Variants of a minibinder against a DUF2175 domain-containing protein

The target was a DUF2175 domain-containing protein: MAQFKCYECSRDVNTGQKFTFTKKGSVHYDCFVSSKRKTIDPEKAEMLRTLSLILDSELTHLLNLLRISPEDEASKEIEKSKYKEIEKAAGETTRRIDEL

The starting minibinder was: SDEMRAKLLAGLAPEESAIFDYFDGMVDKAESAQDLEDIEFVFRFLIRSKVVNLLEDMGANSPEDDKAGDEVVWLYYDRIEARANKRLAELNQ

Backbone model:
Amino acid sequence: MAQFKCYECSRDVNTGQKFTFTKKGSVHYDCFVSSKRKTIDPEKAEMLRTLSLILDSELTHLLNLLRISPEDEASKEIEKSKYKEIEKAAGETTRRIDEL
Amino acid sequence: SDEMRAKLLAGLAPEESAIFDYFDGMVDKAESAQDLEDIEFVFRFLIRSKVVNLLEDMGANSPEDDKAGDEVVWLYYDRIEARANKRLAELNQ
């Protein structure tokens, strides 16, 4: 079965895990932050910590939304709208970390 | 705007076949409604991430640009959703 692989650890990325996407492909949250921490200028370390905590929160929120699984249409629409908001935020935060 | 939508579609075009080959294959192998929901989530997050990157590379940050991005994500999503719905119907037979 074809699955996405993390470009840092080469293991599968599964929907129950925290992960994001960069121009290099898919990556586990922990792998992404750890890799960046290894090369970050000390002057940017506080910003990396801050953005990493924000990204962690955004990705955790997405995982929680996956668990709701609402049945009625009004609740489904609210969930779809929230997915859109958080997916955008996570993508923007990922990009900001990547550009440090 | 129609121009921004066209630019975003052009930006995705080089990868379009690879993306759909990958995800259509996953949909065709799905064995449950939950599998399909998981596949659609990963697909949507991937496409949204690429659209966000394209908009930022162009310096495009207006509400109209954001709306064009949403339209492109929905266009891609509608296609995979249609395939997922077909697969779900097959599983229920």
């Amino acid at each position: 079965m074809a699955q996405f692989k993390c470009y840092e650890c080469s293991r599968d990325v599964n929907t129950g895990q925290k992960f994001t996407f960069t121009k290099k492909g898919s990556v586990h949250y922990d792998c992404f932050v750890s890799s960046k921490r290894k090369t970050i200028d000390p002057e940017k370390a506080e910003m990396l910590r801050t953005l990493s905590l924000i990204l962690d929160s955004e990705l955790t929120h997405l995982l929680n939304l996956l668990r709701i699984s609402p049945e009625d249409e009004a609740s489904k629409e609210i969930e779809k709208s929230k997915y859109k908001e958080i997916e955008k935020a996570a993508g923007e935060t990922t990009r900001r970390i990547d550009e440090l | 705007s129609d121009e921004m939508r066209a630019k975003l579609l052009a930006g995705l075009a080089p990868e379009e076949s690879a993306i759909f080959d990958y995800f259509d294959g996953m949909v065709d192998k799905a064995e449950s409604a939950q599998d399909l929901e998981d596949i659609e989530f990963v697909f949507r997050f991937l496409i949204r991430s690429k659209v966000v990157n394209l908009l930022e590379d162009m310096g495009a940050n207006s509400p109209e640009d954001d709306k064009a991005g949403d339209e492109v994500v929905w266009l891609y999503y509608d296609r995979i959703e249609a395939r997922a719905n077909k697969r779900l119907a097959e599983l229920n037979q």

All structures and effects on binding described here came from computed models of the complex, not from measurements.

The first mutant swapped F to M at position 41, in binder helix 2, and was predicted to bind far more loosely than the starting baseline. F41 had rested against target F19, L62, L66 and Y83, whereas with methionine the binder could not be placed reliably. This hydrophobic patch probably suited a broad, rigid ring better than a flexible chain.

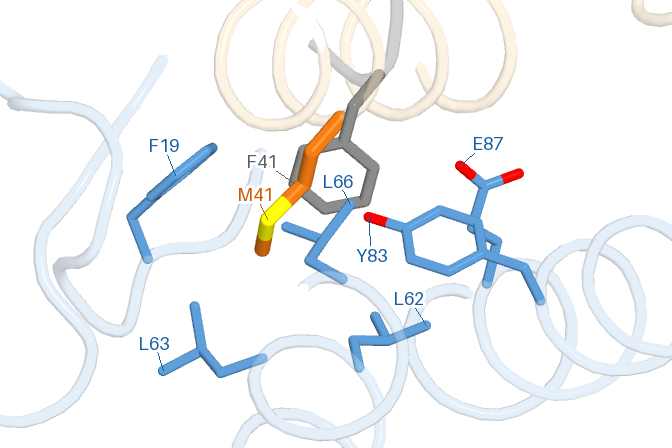
F to M at binder position 41, with the old side chain gray, the new one orange, and target residues including F19, L62, L66 and Y83 blue. Each close-up shows one of several predicted models, with close polar atoms joined by dashes; the text goes by what most predictions agree on, which may be fewer bonds.

For D to N at position 38, in helix 2, the computed verdict was an impaired binder. The aspartate had lain against target T15. Its amide counterpart, similar in shape but uncharged, gave no dependable model of the complex, leaving the cause unclear.

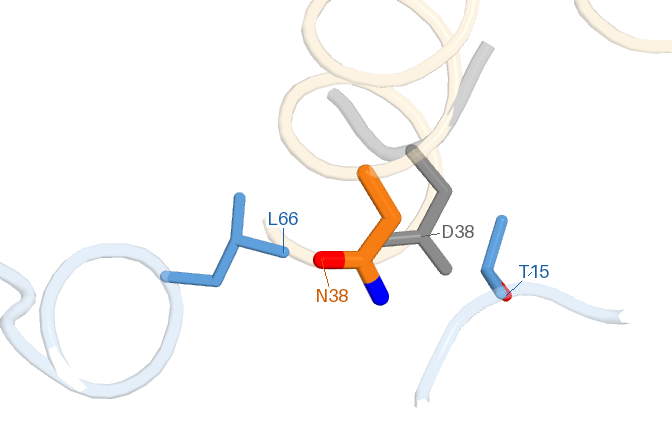
D to N at binder position 38, beside target T15 and L66.

The mutant with V to L at position 42, also in helix 2, was a weaker predicted binder than the baseline. V42 had touched target F4, and with leucine the docking became uncertain. The longer side chain may have been too much for the space.

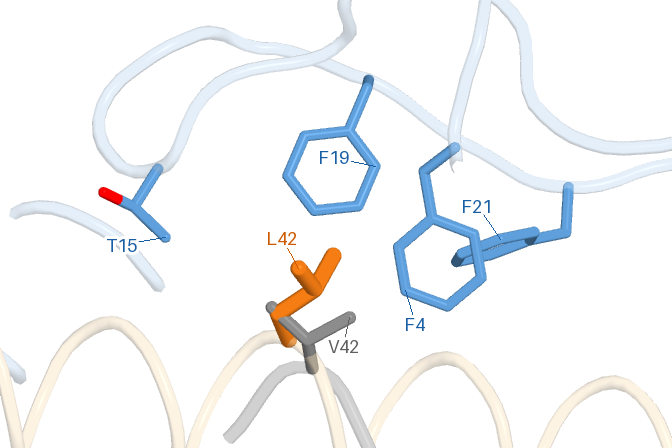
V to L at binder position 42, with target F4, T15, F19 and F21.

Relative to the baseline, D to E at position 66, in helix 3, was expected to bind worse. D66 had formed a salt bridge with target K88. Glutamate kept the charge, so its extra reach may have been at fault, but the model was too uncertain to tell.

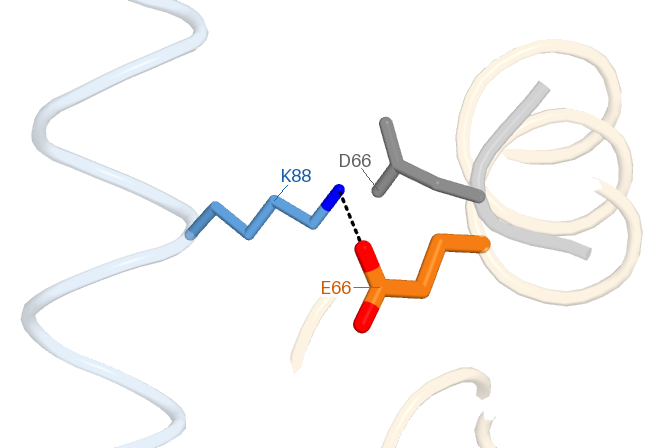
D to E at binder position 66, beside target K88.

Following R to Y at position 48, in helix 2, the complex showed impaired binding in the prediction. The arginine had lain along target K84, E87 and K88, while the mutant found no convincing arrangement. A stiff aromatic ring was perhaps a poor match for that charged surface.

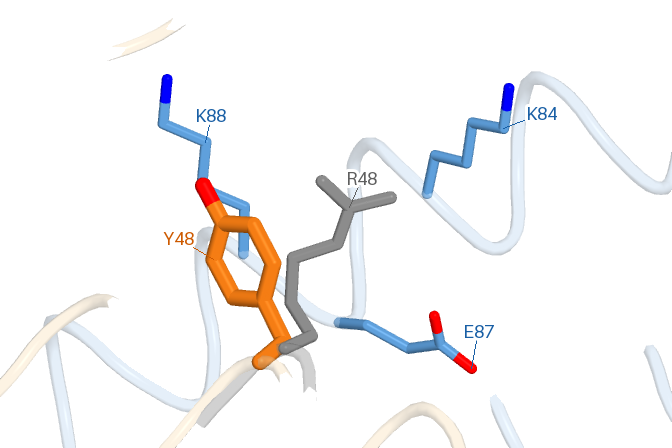
R to Y at binder position 48, with target K84, E87 and K88.

Once S to W at position 49 was introduced, the binder was predicted to hold the target more loosely. This helix 2 serine had sat against target F21. Tryptophan left the binding mode unresolved, plausibly because its bulk did not fit where the chains came close.

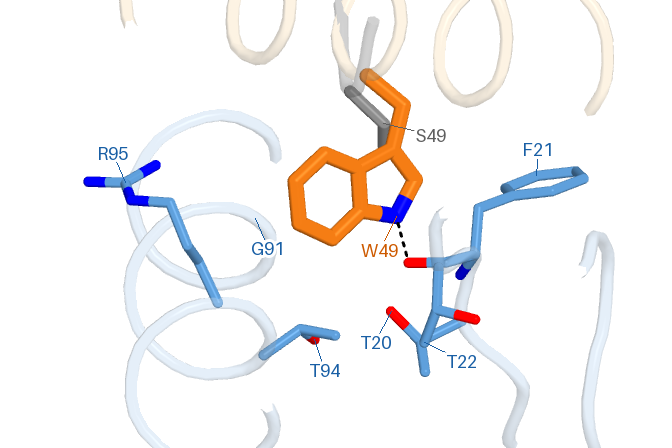
S to W at binder position 49, with target residues including F21, T22, G91 and R95.

For M to E at position 26, in helix 1, the modelled verdict was weaker binding, so the starting design remained the baseline. The methionine had only grazed target A2, and the mutant yielded no trustworthy complex. So faint a contact did not explain the loss.

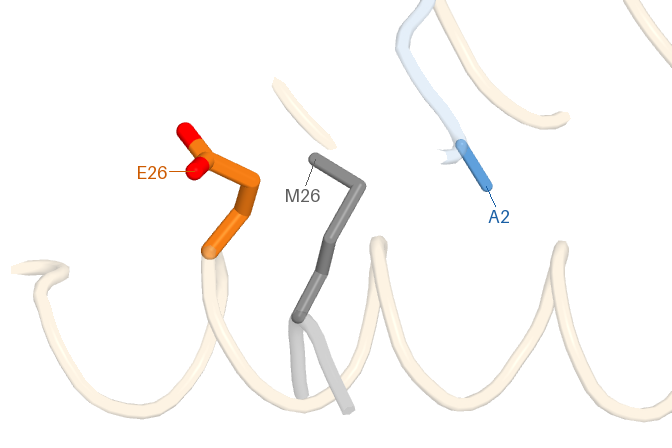
M to E at binder position 26, beside target A2.

The mutant with E to G at position 56, in helix 2, was a far stronger predicted binder and became the baseline. The glutamate had leaned on target R95 but also sat near the like charge of target E99. Glycine instead made a backbone hydrogen bond to R95. Nearby, binder N53 gained its own backbone hydrogen bond to that arginine, and binder V52 met target E92. Removing the side chain probably relieved repulsion and let this stretch of helix settle against the target.

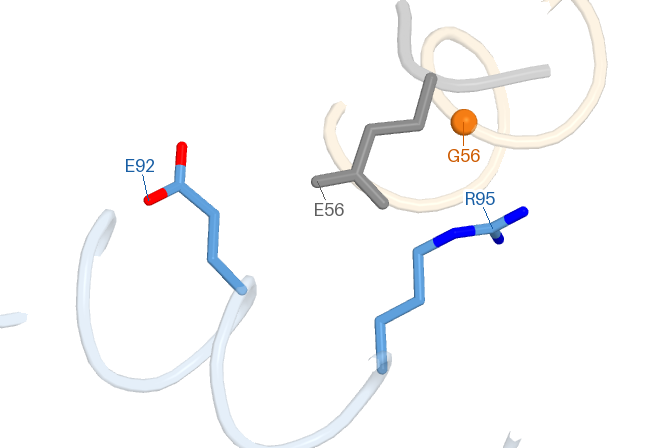
E to G at binder position 56, with target E92 and R95.

Relative to this G56 baseline, L to Y at position 46, in helix 2, was predicted to bind worse. Both side chains packed against target F21, so the contacts offered no clear reason. A larger ring with a polar hydroxyl may have fitted that nonpolar spot less comfortably.

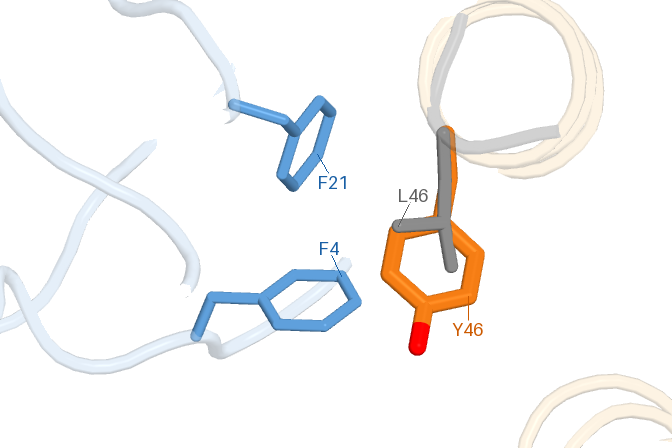
L to Y at binder position 46, with target F4 and F21.

Following E to K at position 37, in helix 2, computed binding improved, and the swap joined G56 in the baseline. The glutamate had hydrogen-bonded to target S69. Lysine instead formed a salt bridge with target E79, hydrogen-bonded to the backbone of target L65 and I68, and lay against target L66. A long chain with a positive tip seemed well suited to this mix of leucine, backbone carbonyls and acid. Binder Q34 also gained a hydrogen bond to the target L66 backbone, and binder F41 reached target E87, although binder S49 stopped packing against target F21.

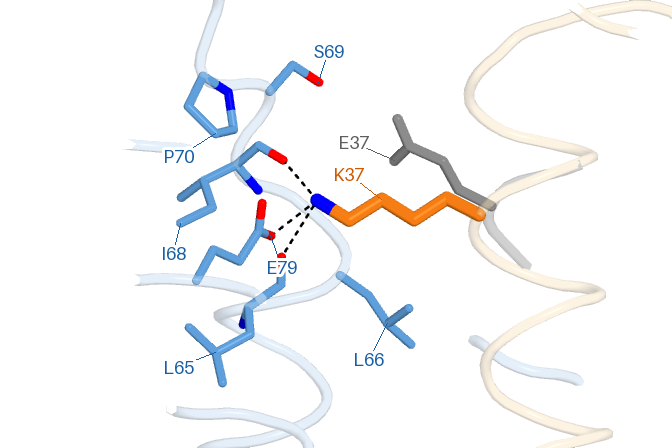
E to K at binder position 37, with target residues including L65, L66, I68, S69 and E79.

With W to D at position 74 in place, in helix 3, the binder was predicted to bind about as before, and the baseline kept tryptophan. Aspartate turned a glancing contact with target K84 into a salt bridge, and binder Y77 gained a hydrogen bond to target E87. These polar contacts may only have repaid the cost of displacing water.

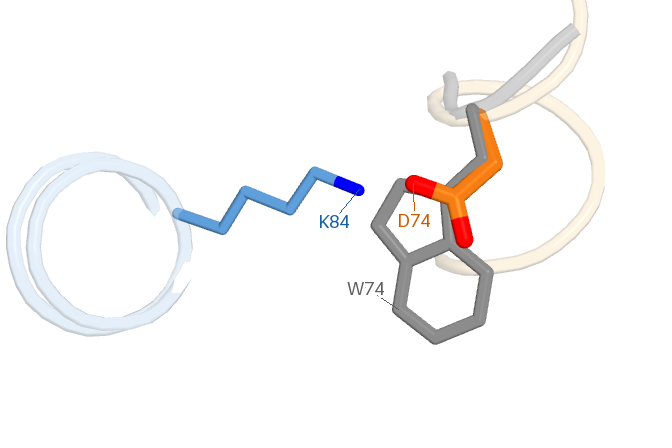
W to D at binder position 74, beside target K84.

For N to A at position 53, in helix 2, the predicted verdict was a severely impaired binder. Asparagine had packed against target K23 and hydrogen-bonded to target R95 through both side chain and backbone, and alanine kept only the backbone bond. Elsewhere, binder S49 traded its hydrogen bond to the target F21 backbone for packing, binder Y77 left target K84, and binder R48 met target E87. The polar side chain apparently helped anchor this end of the interface.

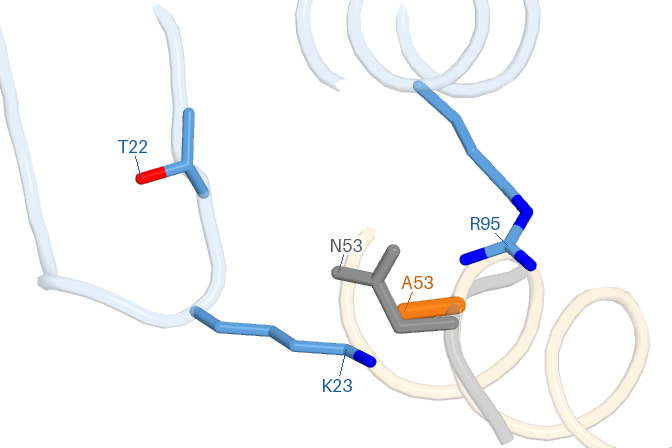
N to A at binder position 53, with target T22, K23 and R95.

The mutant with D to A at position 38 was about level with the baseline in predicted binding and was not kept. Alanine lost the hydrogen bond to target T15 but still rested against it, suggesting that neither the bond nor the charge was essential here. Asparagine had fared worse, but on the starting design, so the two swaps were not directly comparable.

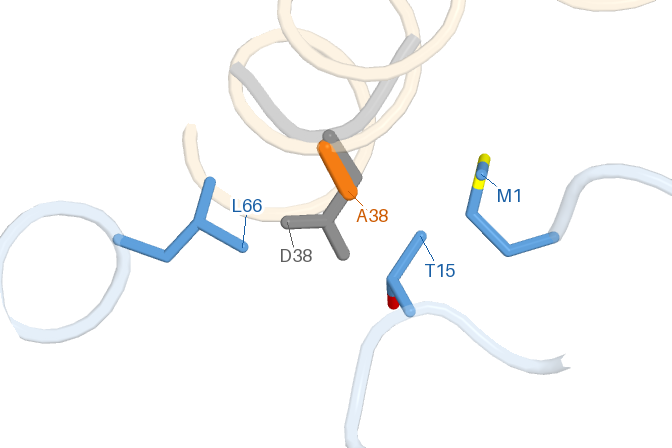
D to A at binder position 38, with target M1, T15 and L66.

Relative to the baseline, N to D at position 53 was expected to bind about the same, and asparagine stayed. Aspartate preserved the packing against target K23 and the backbone bond to target R95, while its side chain now formed a salt bridge with that arginine. Binder W74 also settled against target K84, and binder Y77 hydrogen-bonded to target E87. Taken with the alanine result, this suggested that a polar partner for R95 mattered more than its charge.

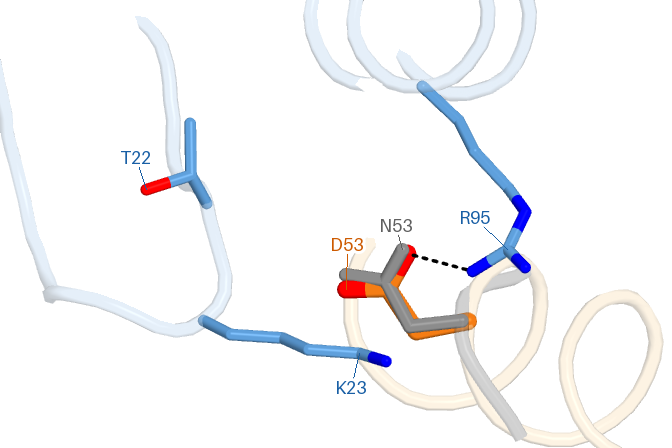
N to D at binder position 53, with target T22, K23 and R95.

Following M to Q at position 26, modelled binding was essentially unchanged, and the baseline stood. Methionine had no consistent target contact in this background, and glutamine merely brushed target M1. The earlier loss with glutamate might have reflected its charge or the different baseline.

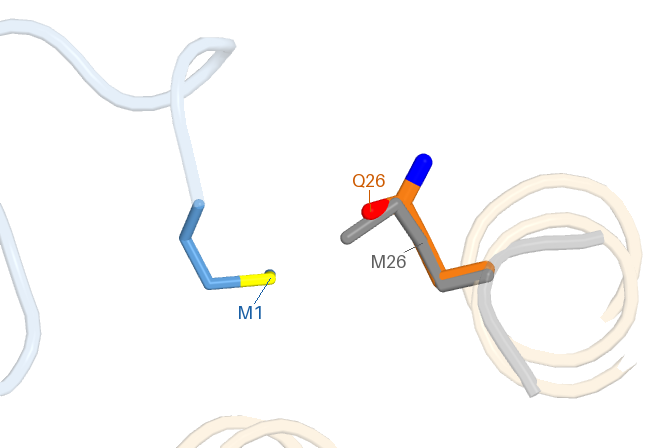
M to Q at binder position 26, beside target M1.

Once E to D at position 81 was made, in helix 3, the binder was predicted to hold the target much as before, and the swap was not carried forward. The salt bridge with target K80 dwindled to a marginal touch with the shorter acid. Binder F43 and L46 gained contact with target F4 as binder F23 lost it, and binder Y77 gained a hydrogen bond to target E87 as binder D38 lost its bond to target T15. Either these shifts balanced out or the bridge contributed little.

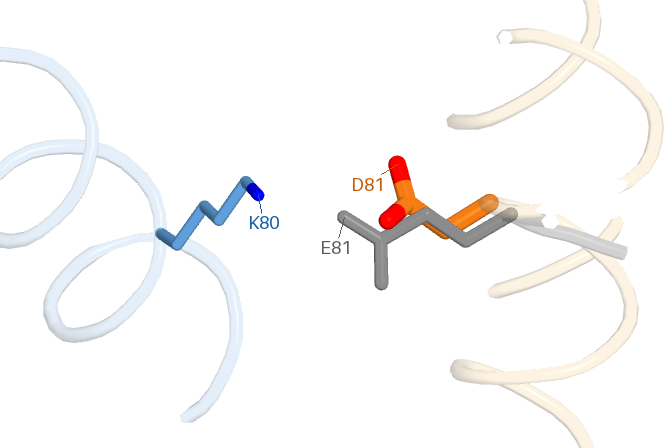
E to D at binder position 81, beside target K80.

The best design combined E to G at position 56 with E to K at position 37. It had a confidently modelled interface and was predicted to bind far better than the start.

Its sequence was: SDEMRAKLLAGLAPEESAIFDYFDGMVDKAESAQDLKDIEFVFRFLIRSKVVNLLGDMGANSPEDDKAGDEVVWLYYDRIEARANKRLAELNQ

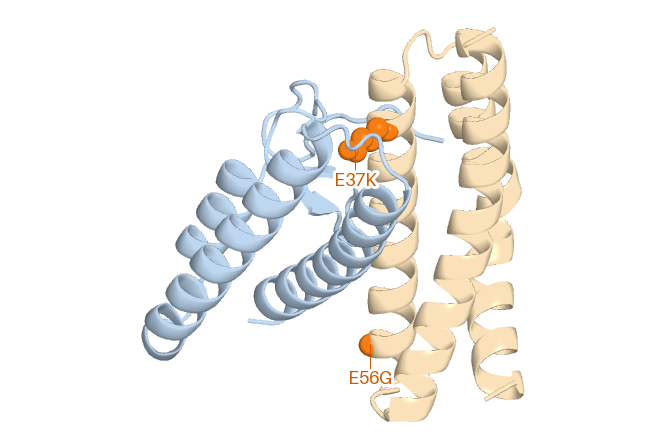
The whole final complex, with the target pale blue, the binder pale orange, and the changed binder residues K37 and G56 as orange spheres.

Overall, the predictions favored an interface carried by binder helix 2, with a hydrophobic centre and polar ends. In the centre, they preferred an aromatic F41 against target F19, L62 and L66, modest aliphatic side chains at binder positions 42 and 46 against target F4 and F21, and a small residue at binder position 49. Binder F45 also packed broadly there, though it was never varied. At one end, they favored lysine at binder position 37, reaching target E79 and the nearby backbone. At the other, they favored asparagine or aspartate at binder position 53 and glycine at 56, both positions engaging target R95. Beside target K88, binder R48 and D66 outperformed the replacements tried.

The models argued against added bulk at binder positions 42, 46 and 49, losing the ring at 41 or the polar side chain at 53, and placing glutamate near target E79 or E99. Making or breaking a salt bridge at binder position 74 or 81 had little predicted effect.